User: How can an antibody grip a mostly helical surface where acidic side chains sit among hydrophobic and aromatic ones? The target is a WIYLD domain-containing protein.

Target sequence: MAPNPRVTNAYNAMRTLGISDDEVRPVLKRLLKVYGNSWELIEEDNYQTLVHAYFESMEYQVSTNFFYLSIYTSI

Starting antibody Fv: VH: DVQLQESGPGLVKPSQSLSLTCTVTGYLISRYSRWNWIRQFPGNELEWMGYIYYDEKTNYNPSLKSRISITRDTSKNQFFLQLNPVTTEDTATYYCARRIAETLTFAYWGQGTLVTVSA VL: DIKMTQSPSLMSASPGEKVTMTCSASSSIKYVYWYQQKPRSSPKPWIYLASNLASGVPARFSGSGSGTSYSLTISSMEAEDAATYYCQQSQKKIYTFGAGTKLEIK

Co-folded model of the target and the binder:
Amino acid sequence: MAPNPRVTNAYNAMRTLGISDDEVRPVLKRLLKVYGNSWELIEEDNYQTLVHAYFESMEYQVSTNFFYLSIYTSI
Amino acid sequence: DVQLQESGPGLVKPSQSLSLTCTVTGYLISRYSRWNWIRQFPGNELEWMGYIYYDEKTNYNPSLKSRISITRDTSKNQFFLQLNPVTTEDTATYYCARRIAETLTFAYWGQGTLVTVSA
Amino acid sequence: DIKMTQSPSLMSASPGEKVTMTCSASSSIKYVYWYQQKPRSSPKPWIYLASNLASGVPARFSGSGSGTSYSLTISSMEAEDAATYYCQQSQKKIYTFGAGTKLEIK
Repeated sequence: MAPNPRVTNAYNAMRTLGISDDEVRPVLKRLLKVYGNSWELIEEDNYQTLVHAYFESMEYQVSTNFFYLSIYTSI
Repeated sequence: DVQLQESGPGLVKPSQSLSLTCTVTGYLISRYSRWNWIRQFPGNELEWMGYIYYDEKTNYNPSLKSRISITRDTSKNQFFLQLNPVTTEDTATYYCARRIAETLTFAYWGQGTLVTVSA
Repeated sequence: DIKMTQSPSLMSASPGEKVTMTCSASSSIKYVYWYQQKPRSSPKPWIYLASNLASGVPARFSGSGSGTSYSLTISSMEAEDAATYYCQQSQKKIYTFGAGTKLEIK
């Protein structure tokens, strides 16, 4: 089976920013679930929503050390 | 935790310029997000004014497009609103807000600052 | 531009009553967002993408609708639910709020 072209297009857009398919896949899957499979919301504005969601997810993934950062930034 | 705080003059004369600052702590404004200004009129009506992207592109409410400018200074982790010229109809509480991609909502708001436009 | 009309502008409910408020769009939209605002506070996200509850929102809240007609429902009113609720749309990157429904406890 050929891959879904909308998935391929999303991966291609993120590759231009140096973000691999493996990094994008979990973010894309989560957004499709939350957005009720609305590709329009993901594809809007040259995939800006997908880009923002990817970098937001990276913020959560570093949360084990976030405690120290939040202490410093709140002083 | 991410906090947003508005600051600026609470009183502005008609025909002059309104300038506000949003100071962001706990998050870098250079990171991927949309940084918004939203105002609430004395009758409690909310109006989205515009946003600035992390890369400095802007998007403005068409009703304000001739009068509004949103800019930022990443070295101070601040973004700014300028509305020029103002009338008494611009009297409102002004909020800065961060829209997040996960929910597509304005998830973080400042406390708001009242700006009165009066002679 | 899309106008959002909320109804009613003001309503009251006793504890335990079912509450429904509506939000109508001047043309078809895909998604509506709801915000709760209490006096002297900024709005908080409440419901996103028509039907998903924001973090910390009690399960007695629900959202529904499509096209031009959307609603927010509280299955059993509690005193803490007294607030103003705003709907909002985001079609074509223009964000438009309704005028709000003020909900009071009886």

Reply: It has to cover the nonpolar groups while leaving the charged ones water or a polar partner. All structures and outcomes here are computed predictions, untested by experiment. Numbering is sequential along each chain, not by an antibody scheme.

User: Heavy-chain Arg98 in CDR-H3 forms a salt bridge with target Glu59. Is Arg98→Gly worse at binding than the starting design?

Reply: Yes, it is predicted to be worse, so the start remains the incumbent. No reliable bound arrangement emerges, which leaves the cause uncertain; glycine removes the side chain and may loosen the loop.

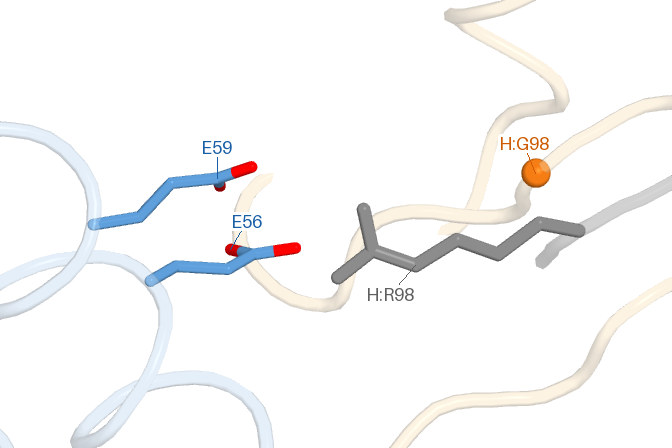
Heavy-chain Arg98→Gly, with the old side chain gray, the new residue orange, and target Glu56 and Glu59 blue. The close-ups each come from a single predicted structure, whose polar contacts are dashed; only those that persist from model to model count as bonds in the text.

User: Heavy-chain Tyr53 in CDR-H2 hydrogen-bonds to target Asp45 and rests against His52. Is binding lost with Tyr53→Asp?

Reply: No, a gain is predicted, and this candidate becomes the incumbent. Asp53 hydrogen-bonds to target His52, which heavy-chain Tyr54 now also touches. A shorter polar group may fit better here.

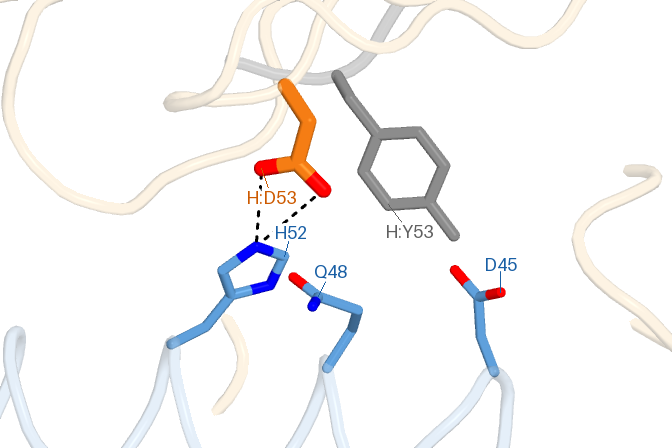
Heavy-chain Tyr53→Asp with target Asp45, Gln48 and His52.

User: Heavy-chain Leu104 in CDR-H3 lies against target Tyr35 and Leu41. Does Leu104→Tyr make the antibody bind better?

Reply: Yes, predicted binding goes up, and the mutation is kept. Tyr104 contacts target Leu41 and Thr49 and hydrogen-bonds to Glu44, probably pairing nonpolar cover with polar reach. Heavy-chain Arg34 shifts its salt bridge from target Asp45 to Glu44, and heavy-chain Arg99 engages target His52.

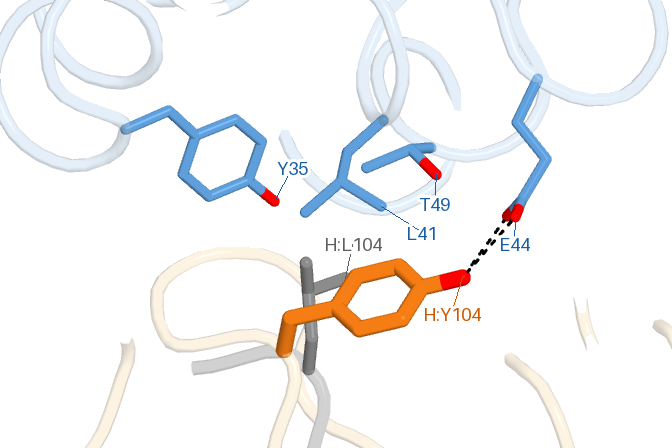
Heavy-chain Leu104→Tyr with target Tyr35, Leu41, Glu44 and Thr49.

User: Does heavy-chain Tyr104→Gly, replacing the ring that meets target Leu41, Thr49 and Glu44, enhance binding?

Reply: No, it greatly reduces predicted binding, so Tyr104 stays. Glycine offers only a backbone hydrogen bond to target Tyr35. Losing both the ring's packing and the hydroxyl's bond likely explains the drop.

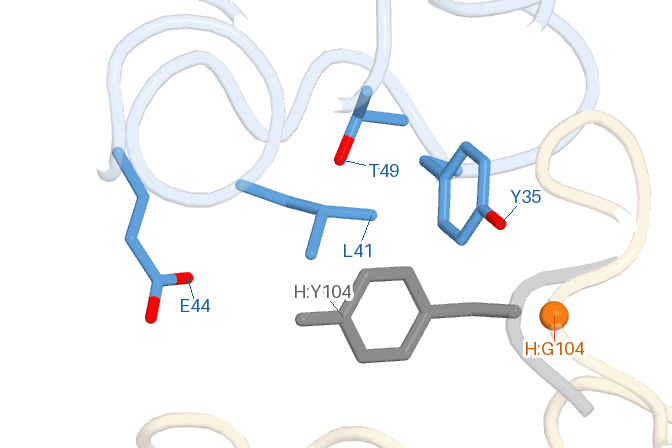
Heavy-chain Tyr104→Gly with target Tyr35, Leu41, Glu44 and Thr49.

User: Heavy-chain Asp53 hydrogen-bonds to target His52. Should I prioritize Asp53→Thr?

Reply: No, keep Asp53; predicted binding falls. Threonine only grazes target Gln48, and heavy-chain Tyr54 loses its packing against target Gln48 and Val51. The branched side chain may place its polar group poorly.

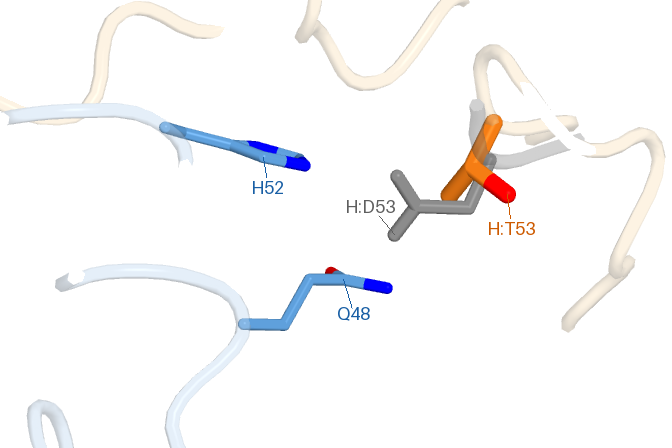
Heavy-chain Asp53→Thr with target Gln48 and His52.

User: Back at heavy-chain Tyr104, which touches target Leu41, Thr49 and Glu44, is Tyr104→Asn worse than the incumbent?

Reply: Yes, it is predicted to bind worse and is set aside. Asparagine merely brushes target Tyr35 and Leu41. It seems too short to cover this patch or reach Glu44.

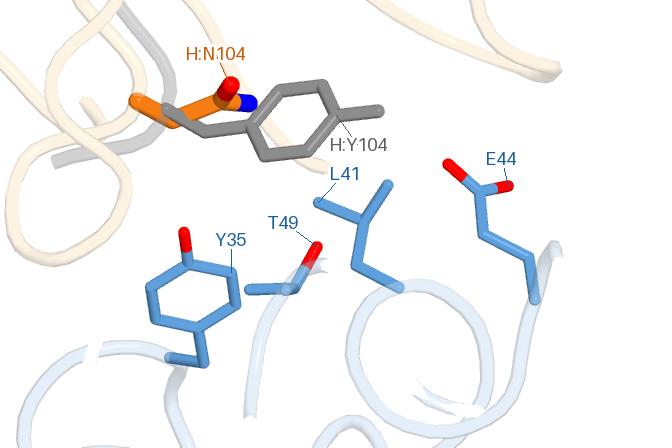
Heavy-chain Tyr104→Asn with target Tyr35, Leu41, Glu44 and Thr49.

User: Starting from those same tyrosine contacts, is binding lost with heavy-chain Tyr104→His?

Reply: Yes, modelled binding declines, so tyrosine remains. Histidine contacts target Tyr35, Leu41 and Thr49 and hydrogen-bonds to Tyr35, but misses Glu44. A ring alone appears insufficient.

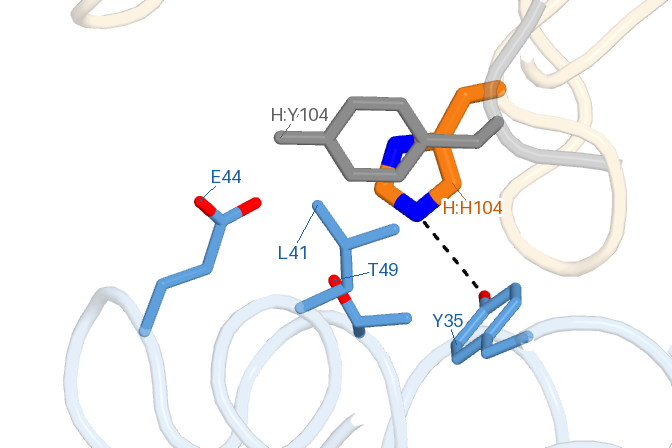
Heavy-chain Tyr104→His with target Tyr35, Leu41, Glu44 and Thr49.

User: Heavy-chain Tyr54 in CDR-H2 leans on target Gln48, Val51 and His52. Does Tyr54→Asp improve binding?

Reply: Yes, computed binding goes up, giving a new incumbent. Asp54 takes over the hydrogen bond to target His52 from heavy-chain Asp53, and heavy-chain Arg34 regains its bridge to target Asp45. A compact polar residue may let its neighbours settle more favourably.

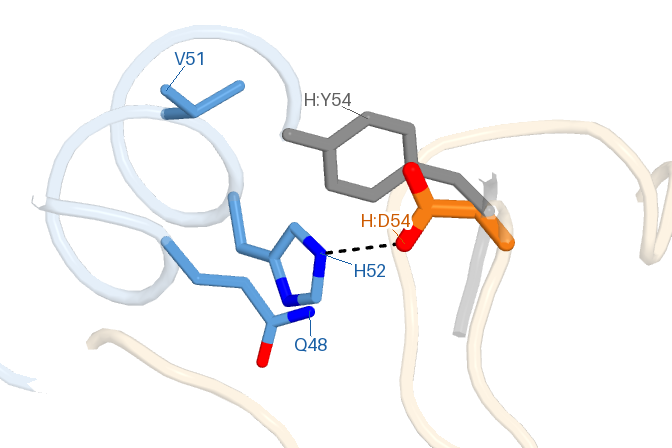
Heavy-chain Tyr54→Asp with target Gln48, Val51 and His52.

User: Heavy-chain Tyr104 still meets target Leu41, Thr49 and Glu44. Does Tyr104→Gly enhance binding in this new background?

Reply: No, it reduces predicted binding and is dropped. Again glycine makes only a backbone bond to target Tyr35, suggesting that the tyrosine's contacts still matter.

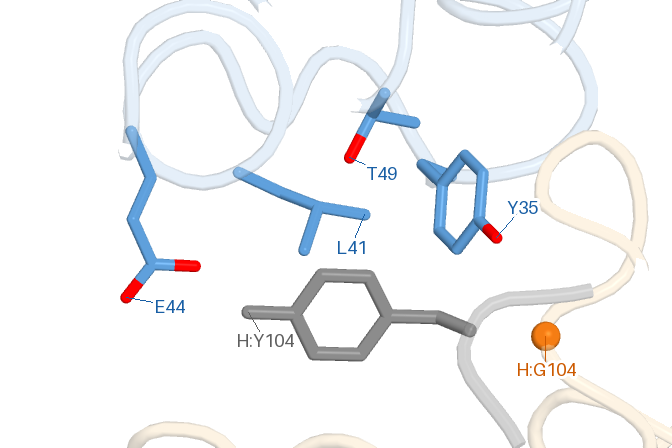
Heavy-chain Tyr104→Gly with target Tyr35, Leu41, Glu44 and Thr49.

User: Heavy-chain Ile100 in CDR-H3 contacts target Glu56, and light-chain Leu49 in CDR-L2 contacts target Val34 and Tyr35. Should I prioritize heavy-chain Ile100→Gln/light-chain Leu49→Phe?

Reply: Yes, predicted binding rises, and both mutations carry forward. Gln100 only skims target Glu56, while Phe49 keeps leucine's contacts and adds target Leu41. Heavy-chain Glu102 also no longer sits close to the like-charged target Glu56. Wider hydrophobic cover and less repulsion could both help, but neither mutation can be credited alone.

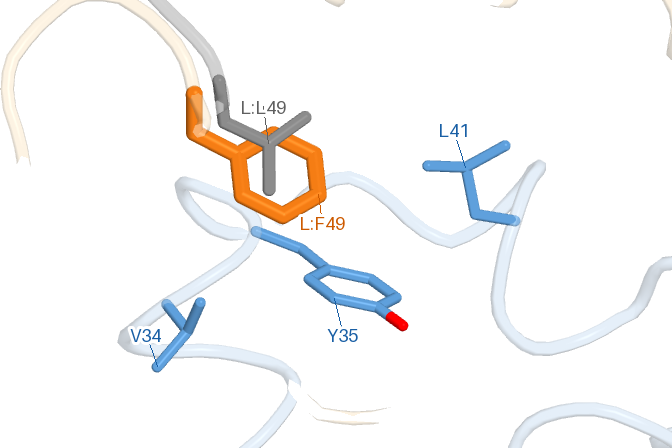
Light-chain Leu49→Phe with target Val34, Tyr35 and Leu41.

User: Light-chain Tyr48, in the framework, rests on target Val34. Is Tyr48→Met worse than the incumbent?

Reply: No, it is predicted to be about equivalent, and Tyr48 stays. Methionine makes no lasting contact, but light-chain Asn52 gains a hydrogen bond to the backbone of target Val34, which may compensate.

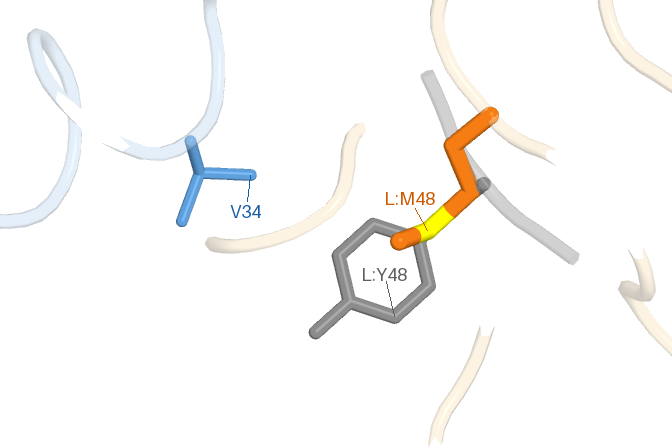
Light-chain Tyr48→Met with target Val34.

User: Heavy-chain Asp54 hydrogen-bonds to target His52. Is binding lost with Asp54→Asn?

Reply: No, predicted binding is preserved, and the incumbent stands. Asparagine makes the same bond, so the negative charge seems dispensable.

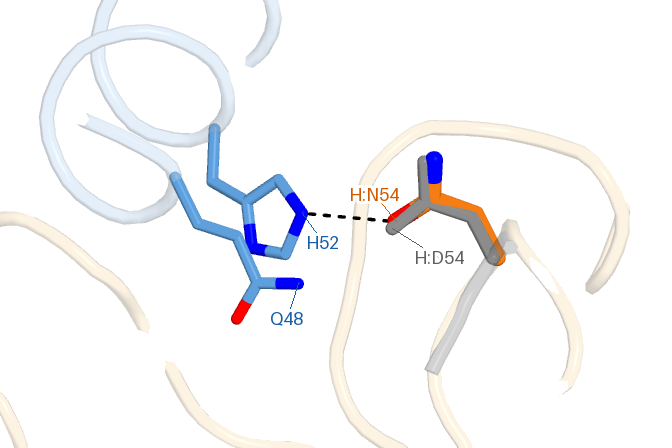
Heavy-chain Asp54→Asn with target Gln48 and His52.

User: Heavy-chain Asp53 now hydrogen-bonds to target Gln48. Does Asp53→Asn make the antibody bind better?

Reply: No, expected binding stays about the same, and Asp53 is retained. The bond to target Gln48 persists, suggesting that shape and hydrogen bonding matter more than charge.

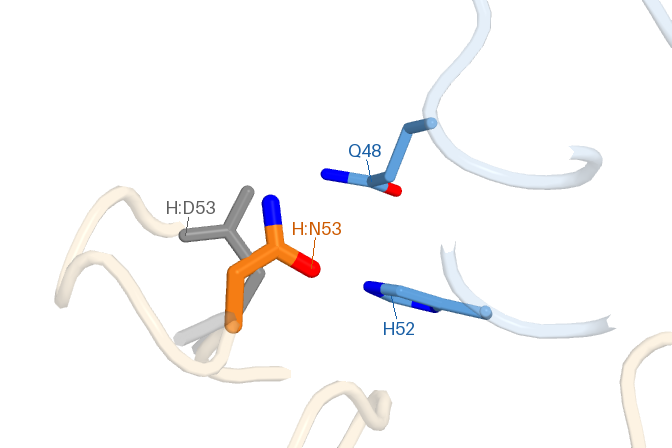
Heavy-chain Asp53→Asn with target Gln48 and His52.

User: Light-chain Asn52 in CDR-L2 just grazes target Val34. Does Asn52→His enhance binding?

Reply: No, modelled binding is essentially unaltered, so Asn52 remains. Histidine only brushes target Lys33 and Val34, probably too lightly to matter.

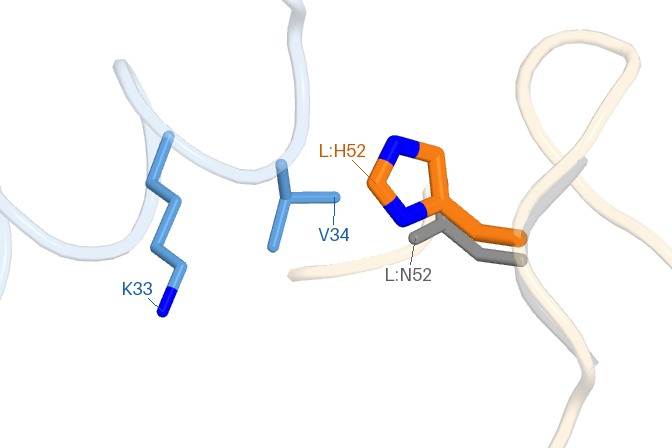
Light-chain Asn52→His with target Lys33 and Val34.

User: Heavy-chain Arg98 still pairs with target Glu59. Should I prioritize Arg98→Tyr?

Reply: There is no particular reason to; predicted binding is about unchanged, and Arg98 stays. Tyrosine lies against target Glu56 and hydrogen-bonds to it. That may offset the lost salt bridge and other losses, including the one between heavy-chain Arg34 and target Glu44.

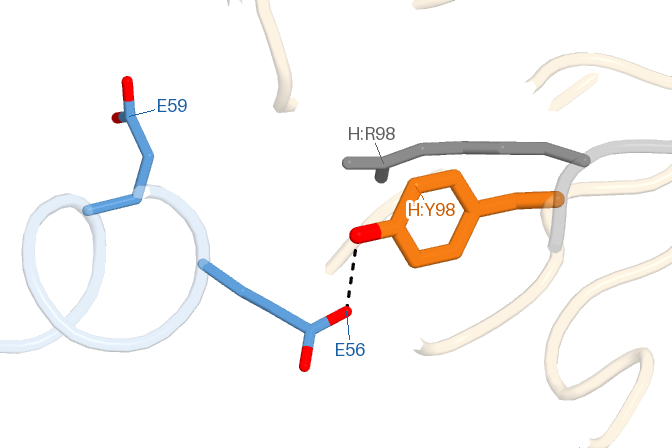
Heavy-chain Arg98→Tyr with target Glu56 and Glu59.

User: Which candidate is best overall?

Reply: The one carrying heavy-chain Tyr53→Asp/Tyr54→Asp/Ile100→Gln/Leu104→Tyr and light-chain Leu49→Phe. It is predicted to bind far better than the start, with a confidently modelled interface.

Final sequence: VH: DVQLQESGPGLVKPSQSLSLTCTVTGYLISRYSRWNWIRQFPGNELEWMGYIDDDEKTNYNPSLKSRISITRDTSKNQFFLQLNPVTTEDTATYYCARRQAETYTFAYWGQGTLVTVSA VL: DIKMTQSPSLMSASPGEKVTMTCSASSSIKYVYWYQQKPRSSPKPWIYFASNLASGVPARFSGSGSGTSYSLTISSMEAEDAATYYCQQSQKKIYTFGAGTKLEIK

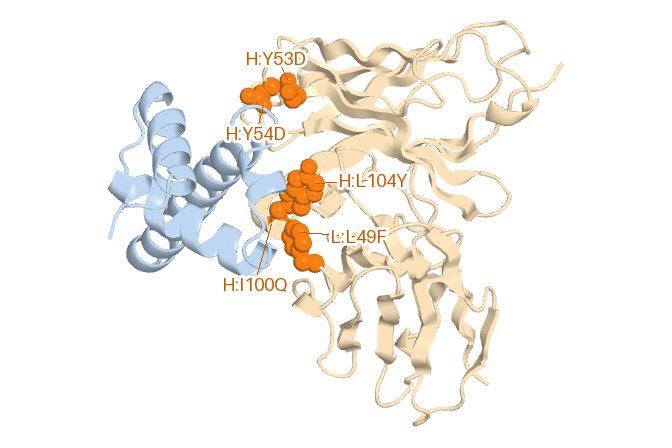
The final complex, with the target pale blue, the antibody pale orange and the side chains that differ from the start as orange spheres.

User: What does this target want from a binder?

Reply: The predictions favour tyrosine at heavy-chain 104, covering target Leu41 and Thr49 while reaching Glu44. At heavy-chain 53 and 54 they favour short hydrogen-bonding partners for target Gln48 and His52: aspartate, or asparagine at either one. They also favour phenylalanine at light-chain 49, over target Val34, Tyr35 and Leu41, together with glutamine at heavy-chain 100.

Around these, charges are complementary. Heavy-chain Arg34 meets target Glu44 and Asp45, light-chain Lys30 and Lys93 meet target Glu40 and Asp45 respectively, and heavy-chain Glu102 meets target Arg30. Heavy-chain Tyr32, Arg99 and Ala101 gather around target His52. None of these supporting positions is varied, so their individual worth is unknown.

Heavy-chain 98 accepts arginine or tyrosine, and light-chain 48 and 52 tolerate methionine and histidine respectively. The predictions argue against glycine at heavy-chain 98, threonine at 53, tyrosine at 53 or 54, and glycine, asparagine, histidine or leucine at 104.